# An antibody Fv against a Clostridioides phage protein

The target was a phage protein from Clostridioides.

Target sequence: MNKIQKDKVDKYKNILKRLDNAEAYYNQLDDSKFKDIEKSSAYITLCNLIKEAGELYIELKEENIMVSRWN

Starting Fv, with heavy (HC) and light (LC) chains each numbered sequentially: VH: QVQLQESGPGLVKPSETLSLTCTVSGGSIREASIDWTWIRQSPGKGLEWIGHIDLSGSTNYNPSLKSRLTISIDTSKTQFSLKLSSVTAADTAIYYCVRDDLKDNKAIWGQGTMVTVSS VL: DIQMTQSPSSLSASVGDRVTITCQASQDIGWELNWYQQKPGKAPKLLIYDATNLQTGVPSRFSGSGSGTDFTFTISSLQPEDIATYFCQHASLFESAFGGGTKVEIK

A model of the two together, with the target as the first chain:
Amino acid sequence: MNKIQKDKVDKYKNILKRLDNAEAYYNQLDDSKFKDIEKSSAYITLCNLIKEAGELYIELKEENIMVSRWN
Amino acid sequence: QVQLQESGPGLVKPSETLSLTCTVSGGSIREASIDWTWIRQSPGKGLEWIGHIDLSGSTNYNPSLKSRLTISIDTSKTQFSLKLSSVTAADTAIYYCVRDDLKDNKAIWGQGTMVTVSS
Amino acid sequence: DIQMTQSPSSLSASVGDRVTITCQASQDIGWELNWYQQKPGKAPKLLIYDATNLQTGVPSRFSGSGSGTDFTFTISSLQPEDIATYFCQHASLFESAFGGGTKVEIK
Repeated sequence: MNKIQKDKVDKYKNILKRLDNAEAYYNQLDDSKFKDIEKSSAYITLCNLIKEAGELYIELKEENIMVSRWN
Repeated sequence: QVQLQESGPGLVKPSETLSLTCTVSGGSIREASIDWTWIRQSPGKGLEWIGHIDLSGSTNYNPSLKSRLTISIDTSKTQFSLKLSSVTAADTAIYYCVRDDLKDNKAIWGQGTMVTVSS
Repeated sequence: DIQMTQSPSSLSASVGDRVTITCQASQDIGWELNWYQQKPGKAPKLLIYDATNLQTGVPSRFSGSGSGTDFTFTISSLQPEDIATYFCQHASLFESAFGGGTKVEIK
């Protein structure tokens, strides 16, 4: 695995850690505040991280680099 | 504690659209690490992965079904759904919804619903 | 597409026997392989994930081994309650495929 691929693996692991934090923060917010801009922003952030993780996993898999799903 | 229940018509006519809903209870549908998954089982083809959707709305579909398939998620109703268009007898199966937790590798299956495609 | 070839399609063994089931992937899938048990009229139950890891609450007589393209599932001492059909499954973030299954019966 070359340097670029190792950097992608490190980025993937970092995104998974940020996902854990974003999910925890989002789920602390009260659902009764659906129109609260903070809740909406937290949800958008969480969804973007999910998409970013999935895209990077696919890139690594296409390069035949095996990583664990979400761990 | 988390439970999944499939619902929808048990009988669908050829060329029509098969539509199923999975209702999630006893837990949240707003979990980042979950692939909300559809799997079917028939005597002719055994277990067949249909596809899944995550919280962000991103989907992955079995290539053999992709042209006829839509999976969607409704977090406000704690539900995700399956639509399969232009059905034939080959689509007759037991359809399962599955909560595939990518973090802890737990999979929670619904009890399955039989769908028969017949005139 | 990744195809899973599972063998045998059925087997019959005595209580206490060691039972071995194999799956072969059409290409290298690393460790992304699960084993399921299905009893009649029930949804499949996950036994082994990521080739070798025993799911919580699953008896230790069940085990998995292998990586790459060749995978093995073992029941070290077959029990009467182990009568079921067993399936392998390749599962990644973007695709999944099941083996054809192995029906296990008691002689």

All structures and binding effects described here were computed, and none was measured at the bench.

## CDR-L3 and CDR-H3

The first design carried LC F94D, in CDR-L3, and predicted affinity rose. The phenylalanine had rested against target Y57, I58 and K61, whereas the aspartate made no lasting contact, and LC L93 lost touch with target R69. These losses did not explain the gain, although an acid would plausibly be comfortable near a lysine. This design became the parent.

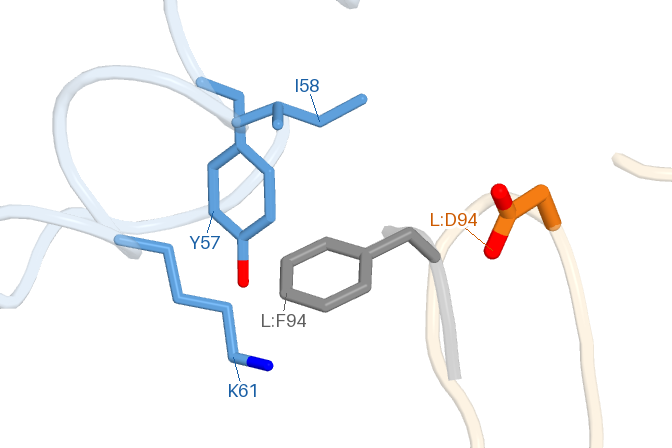
LC F94D beside target Y57, I58 and K61, with the old side chain gray, the new one orange and target residues blue. The close-ups each come from a single predicted structure, whose polar contacts are dashed; only those that persist from model to model count as bonds in the text.

Adding HC L102I, in CDR-H3, made predicted binding stronger again. Both isomers lay against target R69 and W70, but now HC D35 formed a salt bridge with R69 and HC A32 reached target E23 and L46, while a few contacts elsewhere disappeared. The β-branched side chain may have settled the neighbouring loops differently. The mutation was carried forward.

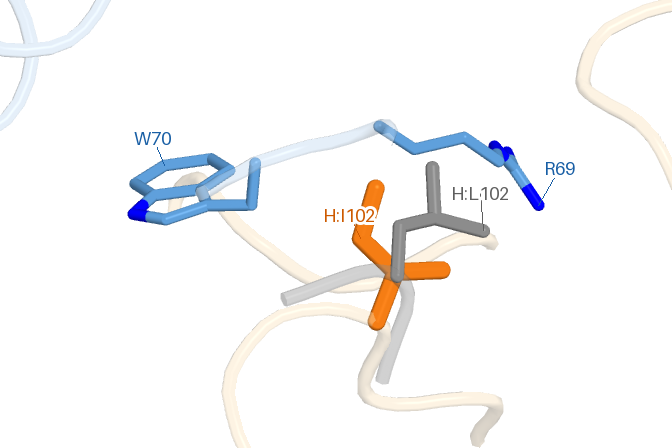
HC L102I with target R69 and W70.

## CDR-H1 and CDR-H2

With HC R30N, in CDR-H1, computed binding went down sharply. The arginine had leaned on target Y26 and paired with target D31; the variant could not be placed reliably on the target. Asparagine is shorter and neutral, so lost reach and charge were the likely causes.

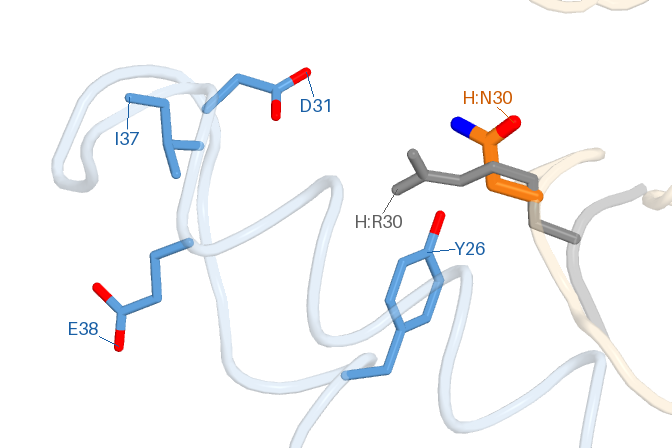
HC R30N with target Y26, D31, I37 and E38.

HC A32V, in the same loop, also had a strongly negative predicted effect. The alanine had nestled among target E23, L46, I50 and W70, with its backbone hydrogen-bonded to E23. No dependable binding mode emerged for valine, which suggested that the site had little room beyond a methyl group.

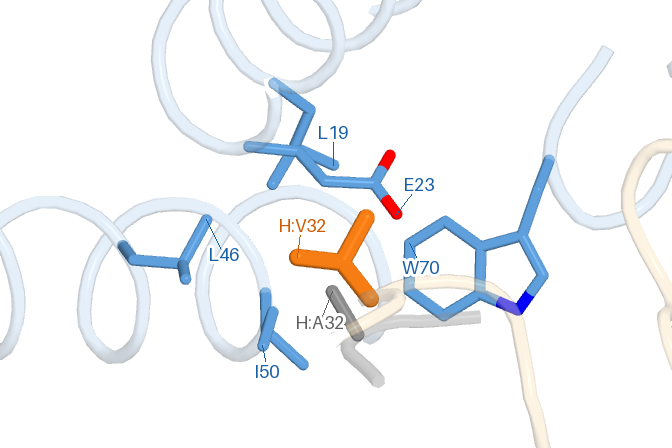
HC A32V with target L19, E23, L46, I50 and W70.

The next design tried HC L55M in CDR-H2, and the modelled interface deteriorated badly. Methionine kept the leucine's contacts with target Y43 and I50, added Y26 and L46, and made a backbone hydrogen bond to Y43. Elsewhere, framework residue HC T75 lost its hydrogen bond to target E38. The contacts hardly accounted for so large a drop.

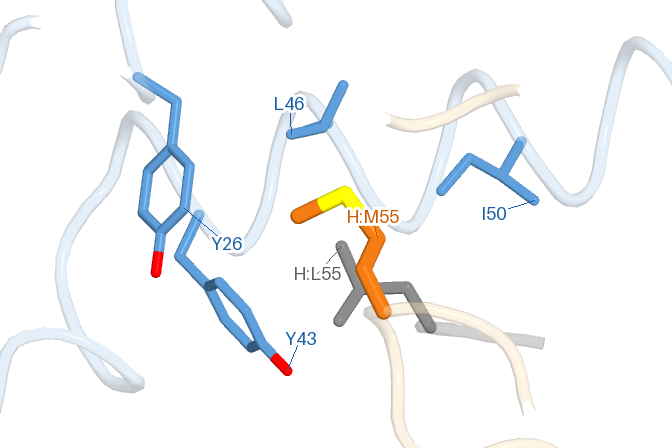
HC L55M with target Y26, Y43, L46 and I50.

HC D35N, HC S56M and HC S58T were introduced together, and predicted affinity fell steeply. In the parent, HC D35 paired with target R69, HC S56 sat against target C47, I50 and K51, and HC S58 grazed K51. The variant's placement was too uncertain to interpret. Either the missing charge or crowding against the helix could have been responsible, but the mutations could not be separated.

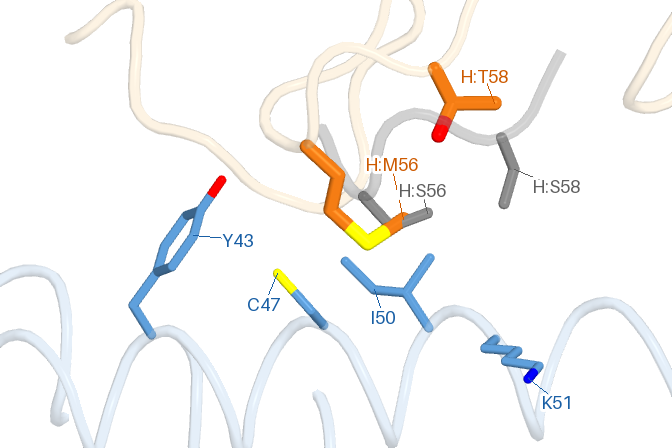
HC S56M and HC S58T with target Y43, C47, I50 and K51.

## Around target K61 and the C-terminal loop

For LC D94E, predicted binding was much weaker. In the current parent, LC D94 touched target I58 and formed a salt bridge with K61, contacts it had lacked when first introduced. Glutamate kept only I58, and HC K103 also lost its salt bridge to target E23. The extra methylene apparently put the same charge in a less useful place.

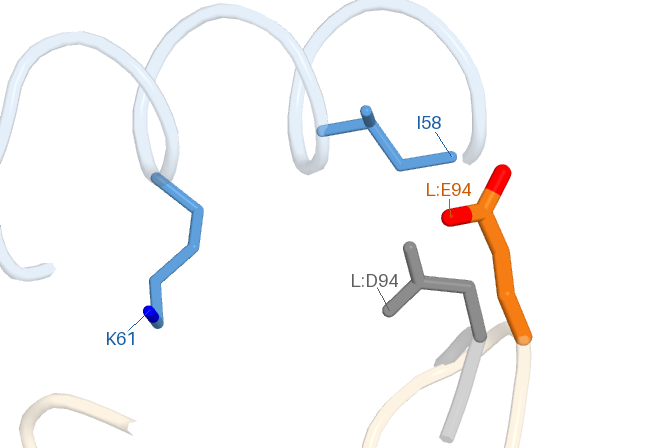
LC D94E with target I58 and K61.

HC K103S, in CDR-H3, sent computed binding far down. The lysine had bridged target D20 and E23 while lying along W70, and without it no trustworthy complex was obtained. Serine offers neither a positive charge for that acidic patch nor a long aliphatic stem for the indole, which probably explained the result.

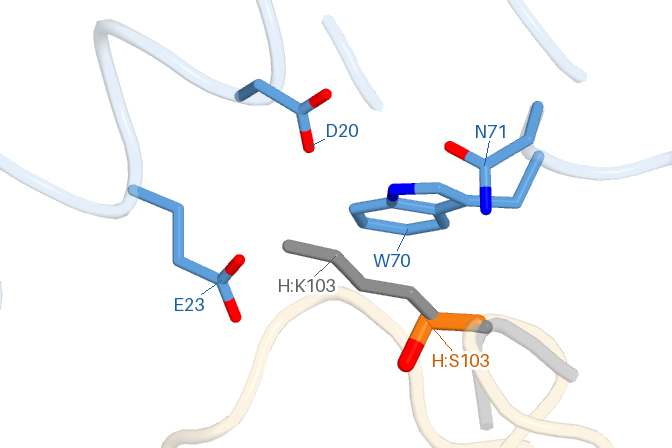
HC K103S with target D20, E23, W70 and N71, the variant laid onto the parent's pose.

The predicted effect of LC G30M, in CDR-L1, was markedly negative. Glycine had only brushed target M66, and methionine engaged both M66 and V67. However, the Fv shifted, breaking the HC K103 salt bridge to target E23, the LC W31 contact with M66 and the LC E32 hydrogen bond to target Y57. The local gain seemed to come at the expense of the wider fit.

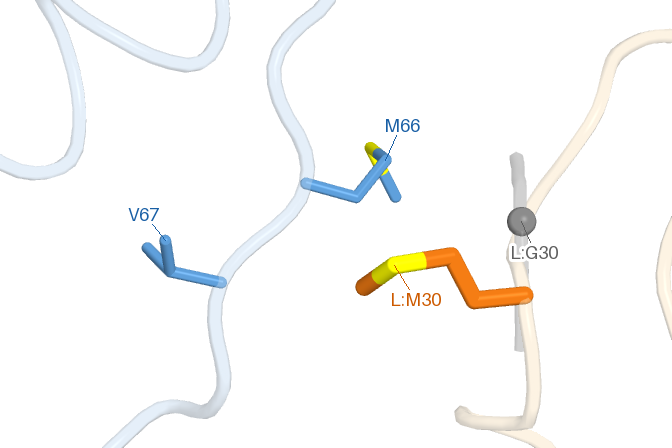
LC G30M with target M66 and V67.

A design combining HC D35L, HC I102K and LC D94I lowered predicted affinity. HC L35 made no stable contact in place of the salt bridge to target R69, and HC K102 only skimmed target W70, where isoleucine had covered both residues. LC I94 met target Y57, I58 and K61 but could not pair with the lysine, which LC E32 did instead. Putting a cation near R69 while removing its acidic partner looked unfavourable, though no mutation was tested alone.

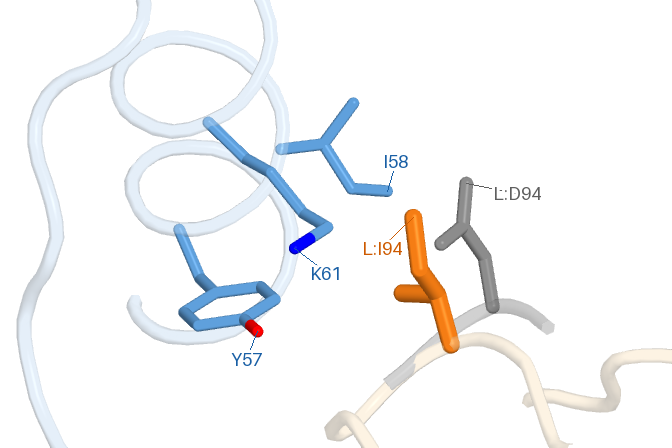
LC D94I with target Y57, I58 and K61.

With HC I102Y, the modelled interface deteriorated. Tyrosine retained the contacts with target R69 and W70 and added a hydrogen bond to R69. Yet HC A32 parted from target E23 and L46, and HC T75 from target E38. The HC A32 contacts had been absent with leucine and lysine too, hinting that isoleucine mattered through the seating of CDR-H1.

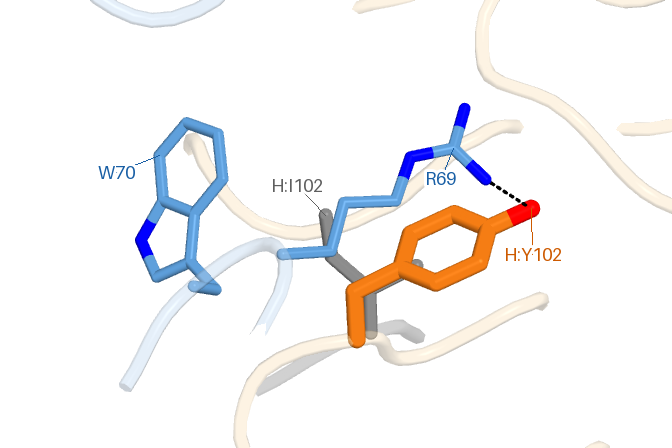
HC I102Y with target R69 and W70.

## The central helical face and CDR-L3

HC S33V, in CDR-H1, made predicted binding considerably weaker. Serine had lain against target W70, whereas valine made only glancing contact with target E23 and I50, and the adjacent HC A32 also lost W70. As at HC position 32, a branched side chain appeared too bulky for this close approach.

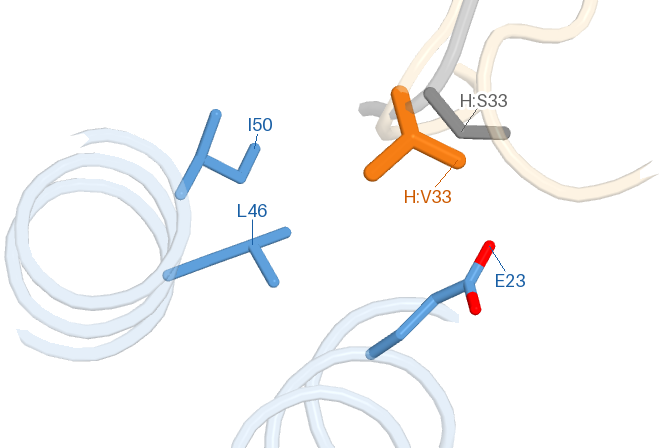
HC S33V with target E23, L46 and I50, the parent laid onto the new pose.

Computed binding dropped a long way with LC S92E, in CDR-L3. The serine's hydrogen bond to target K61 became a salt bridge, but HC A32 lost target E23 and L46, and HC T75 lost target E38. Since LC D94 already paired with K61 in the parent, another acid may have added little while disturbing the heavy chain's position.

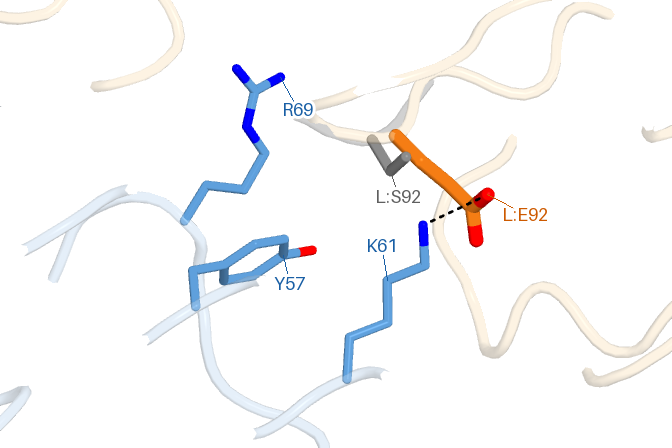
LC S92E with target Y57, K61 and R69.

The design with HC L55Q showed a large fall in predicted affinity. Leucine had contacted target Y43 and I50, and the glutamine variant had no credible docked arrangement. An amide is a poor match for that nonpolar surface, but methionine had fared badly too, so leucine's shape probably counted as well as its hydrophobicity.

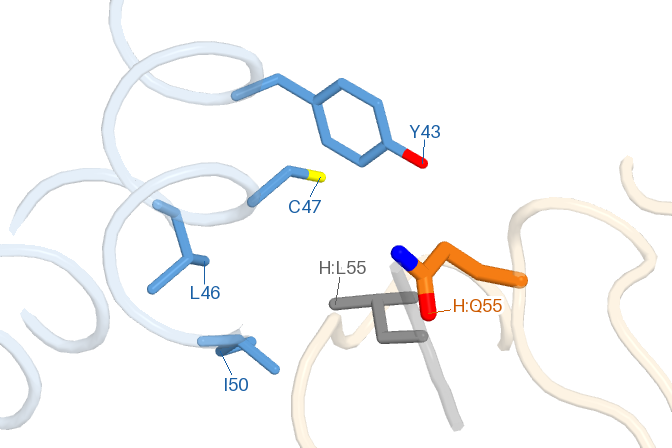
HC L55Q with target Y43, L46, C47 and I50.

LC D94F restored the starting residue, and the predicted effect was heavily negative. The aspartate had contacted target I58 and paired with K61, while the revertant could not be docked with any certainty. Phenylalanine had been accommodated in the starting Fv, so its cost may have depended on HC I102, now also present.

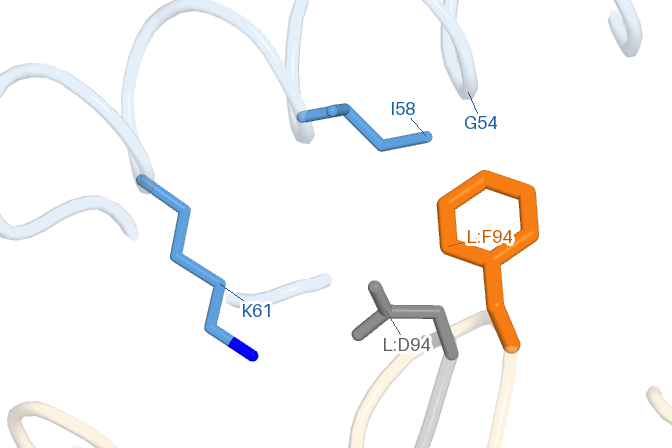
LC D94F with target G54, I58 and K61.

## CDR-L1 and the heavy-chain loops

HC N60Y, LC G30R and LC S92M went in together, and predicted affinity rose substantially. In CDR-H2, HC Y60 lightly touched target G54 and I58, where asparagine had made no persistent contact. LC R30 went beyond the glycine's slight contact, lying against target M66 and hydrogen-bonding to the V67 backbone. LC M92 traded the serine's hydrogen bond to target K61 for nonpolar contact with K61 and M66.

Across the interface, HC R30 moved from target Y26 to E38 and Y43, and target I50 exchanged HC A32 and HC L55 for HC D54. Better coverage of M66 was a plausible contributor, but no single mutation could be credited. All three were kept in the new parent.

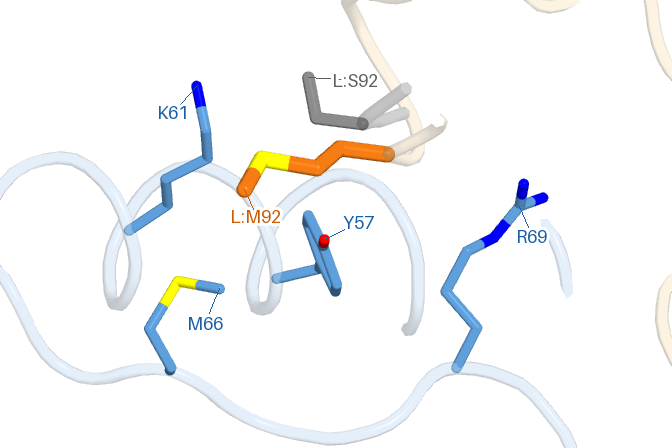
LC S92M with target Y57, K61, M66 and R69.

On this background, HC R30S made predicted binding far weaker. The arginine had stretched across target I37, E38 and Y43, forming a salt bridge with E38. Serine touched only target Y26, and HC T75 lost its hydrogen bond to E38. New contacts from HC A32 and HC L55 did not compensate. As with asparagine, a short neutral residue seemed unable to stand in for a long cation.

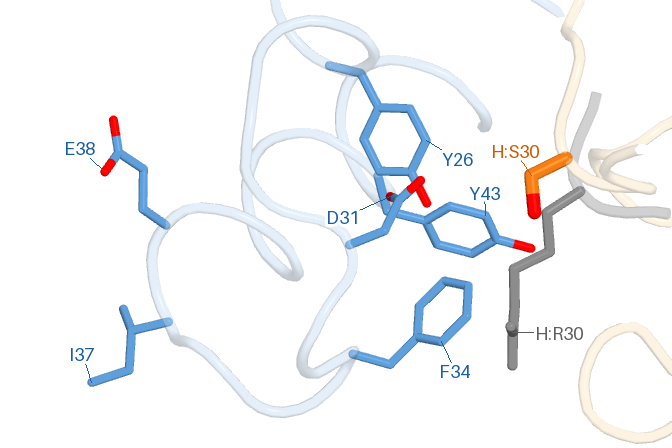
HC R30S with target Y26, D31, F34, I37, E38 and Y43.

HC D54V, in CDR-H2, left computed binding essentially unchanged. Valine touched target I50 just as aspartate had, and HC L55 regained its contact with I50. The carboxylate therefore appeared dispensable, but a nonpolar replacement brought no clear benefit, and the parent was retained.

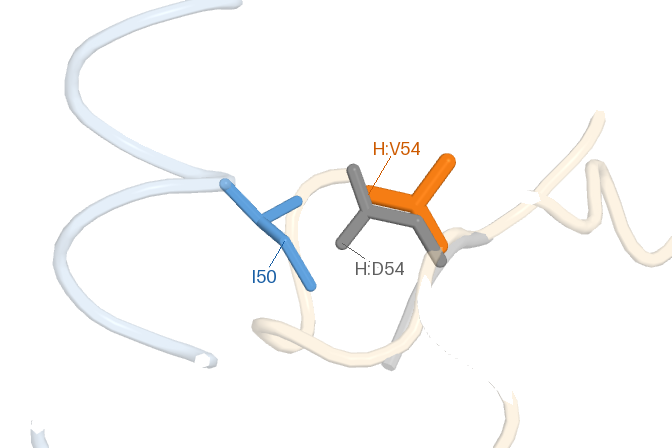
HC D54V with target I50.

## The complex as a whole

The best design carried HC N60Y, HC L102I, LC G30R, LC S92M and LC F94D. Its predicted binding was much stronger than that of the starting Fv, and its interface was modelled with confidence.

Final sequence: VH: QVQLQESGPGLVKPSETLSLTCTVSGGSIREASIDWTWIRQSPGKGLEWIGHIDLSGSTYYNPSLKSRLTISIDTSKTQFSLKLSSVTAADTAIYYCVRDDIKDNKAIWGQGTMVTVSS VL: DIQMTQSPSSLSASVGDRVTITCQASQDIRWELNWYQQKPGKAPKLLIYDATNLQTGVPSRFSGSGSGTDFTFTISSLQPEDIATYFCQHAMLDESAFGGGTKVEIK

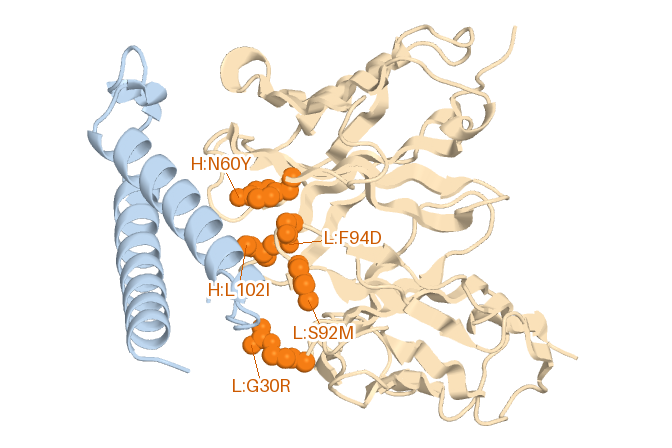
The final complex, with the target pale blue, the binder pale orange and side chains that differ from the start as orange spheres.

## What the target wants from a binder

The predictions favoured long cations at the target's acidic sites: arginine at HC 30, reaching target E38, and lysine at HC 103, pairing with target E23 and lying along W70. For target K61 they favoured aspartate at LC 94, over both glutamate and phenylalanine. HC D35 supplied a matching charge for target R69, although it was never changed alone.

At the centre, shape appeared to matter most. The models preferred small residues at HC 32 and HC 33 near target W70, isoleucine at HC 102 against R69 and W70, and leucine at HC 55 beside target Y43. HC 54 accepted either aspartate or valine. Arginine at LC 30 and methionine at LC 92 around target M66, with tyrosine at HC 60, were supported only as a set.

The predictions argued against shortening the heavy-chain cations, placing valine at HC 32 or HC 33, and adding an acid at LC 92. They also gave little reason to chase local contacts: methionine at HC 55 or LC 30 and tyrosine at HC 102 each gained some, yet contacts elsewhere were lost and predicted affinity fell.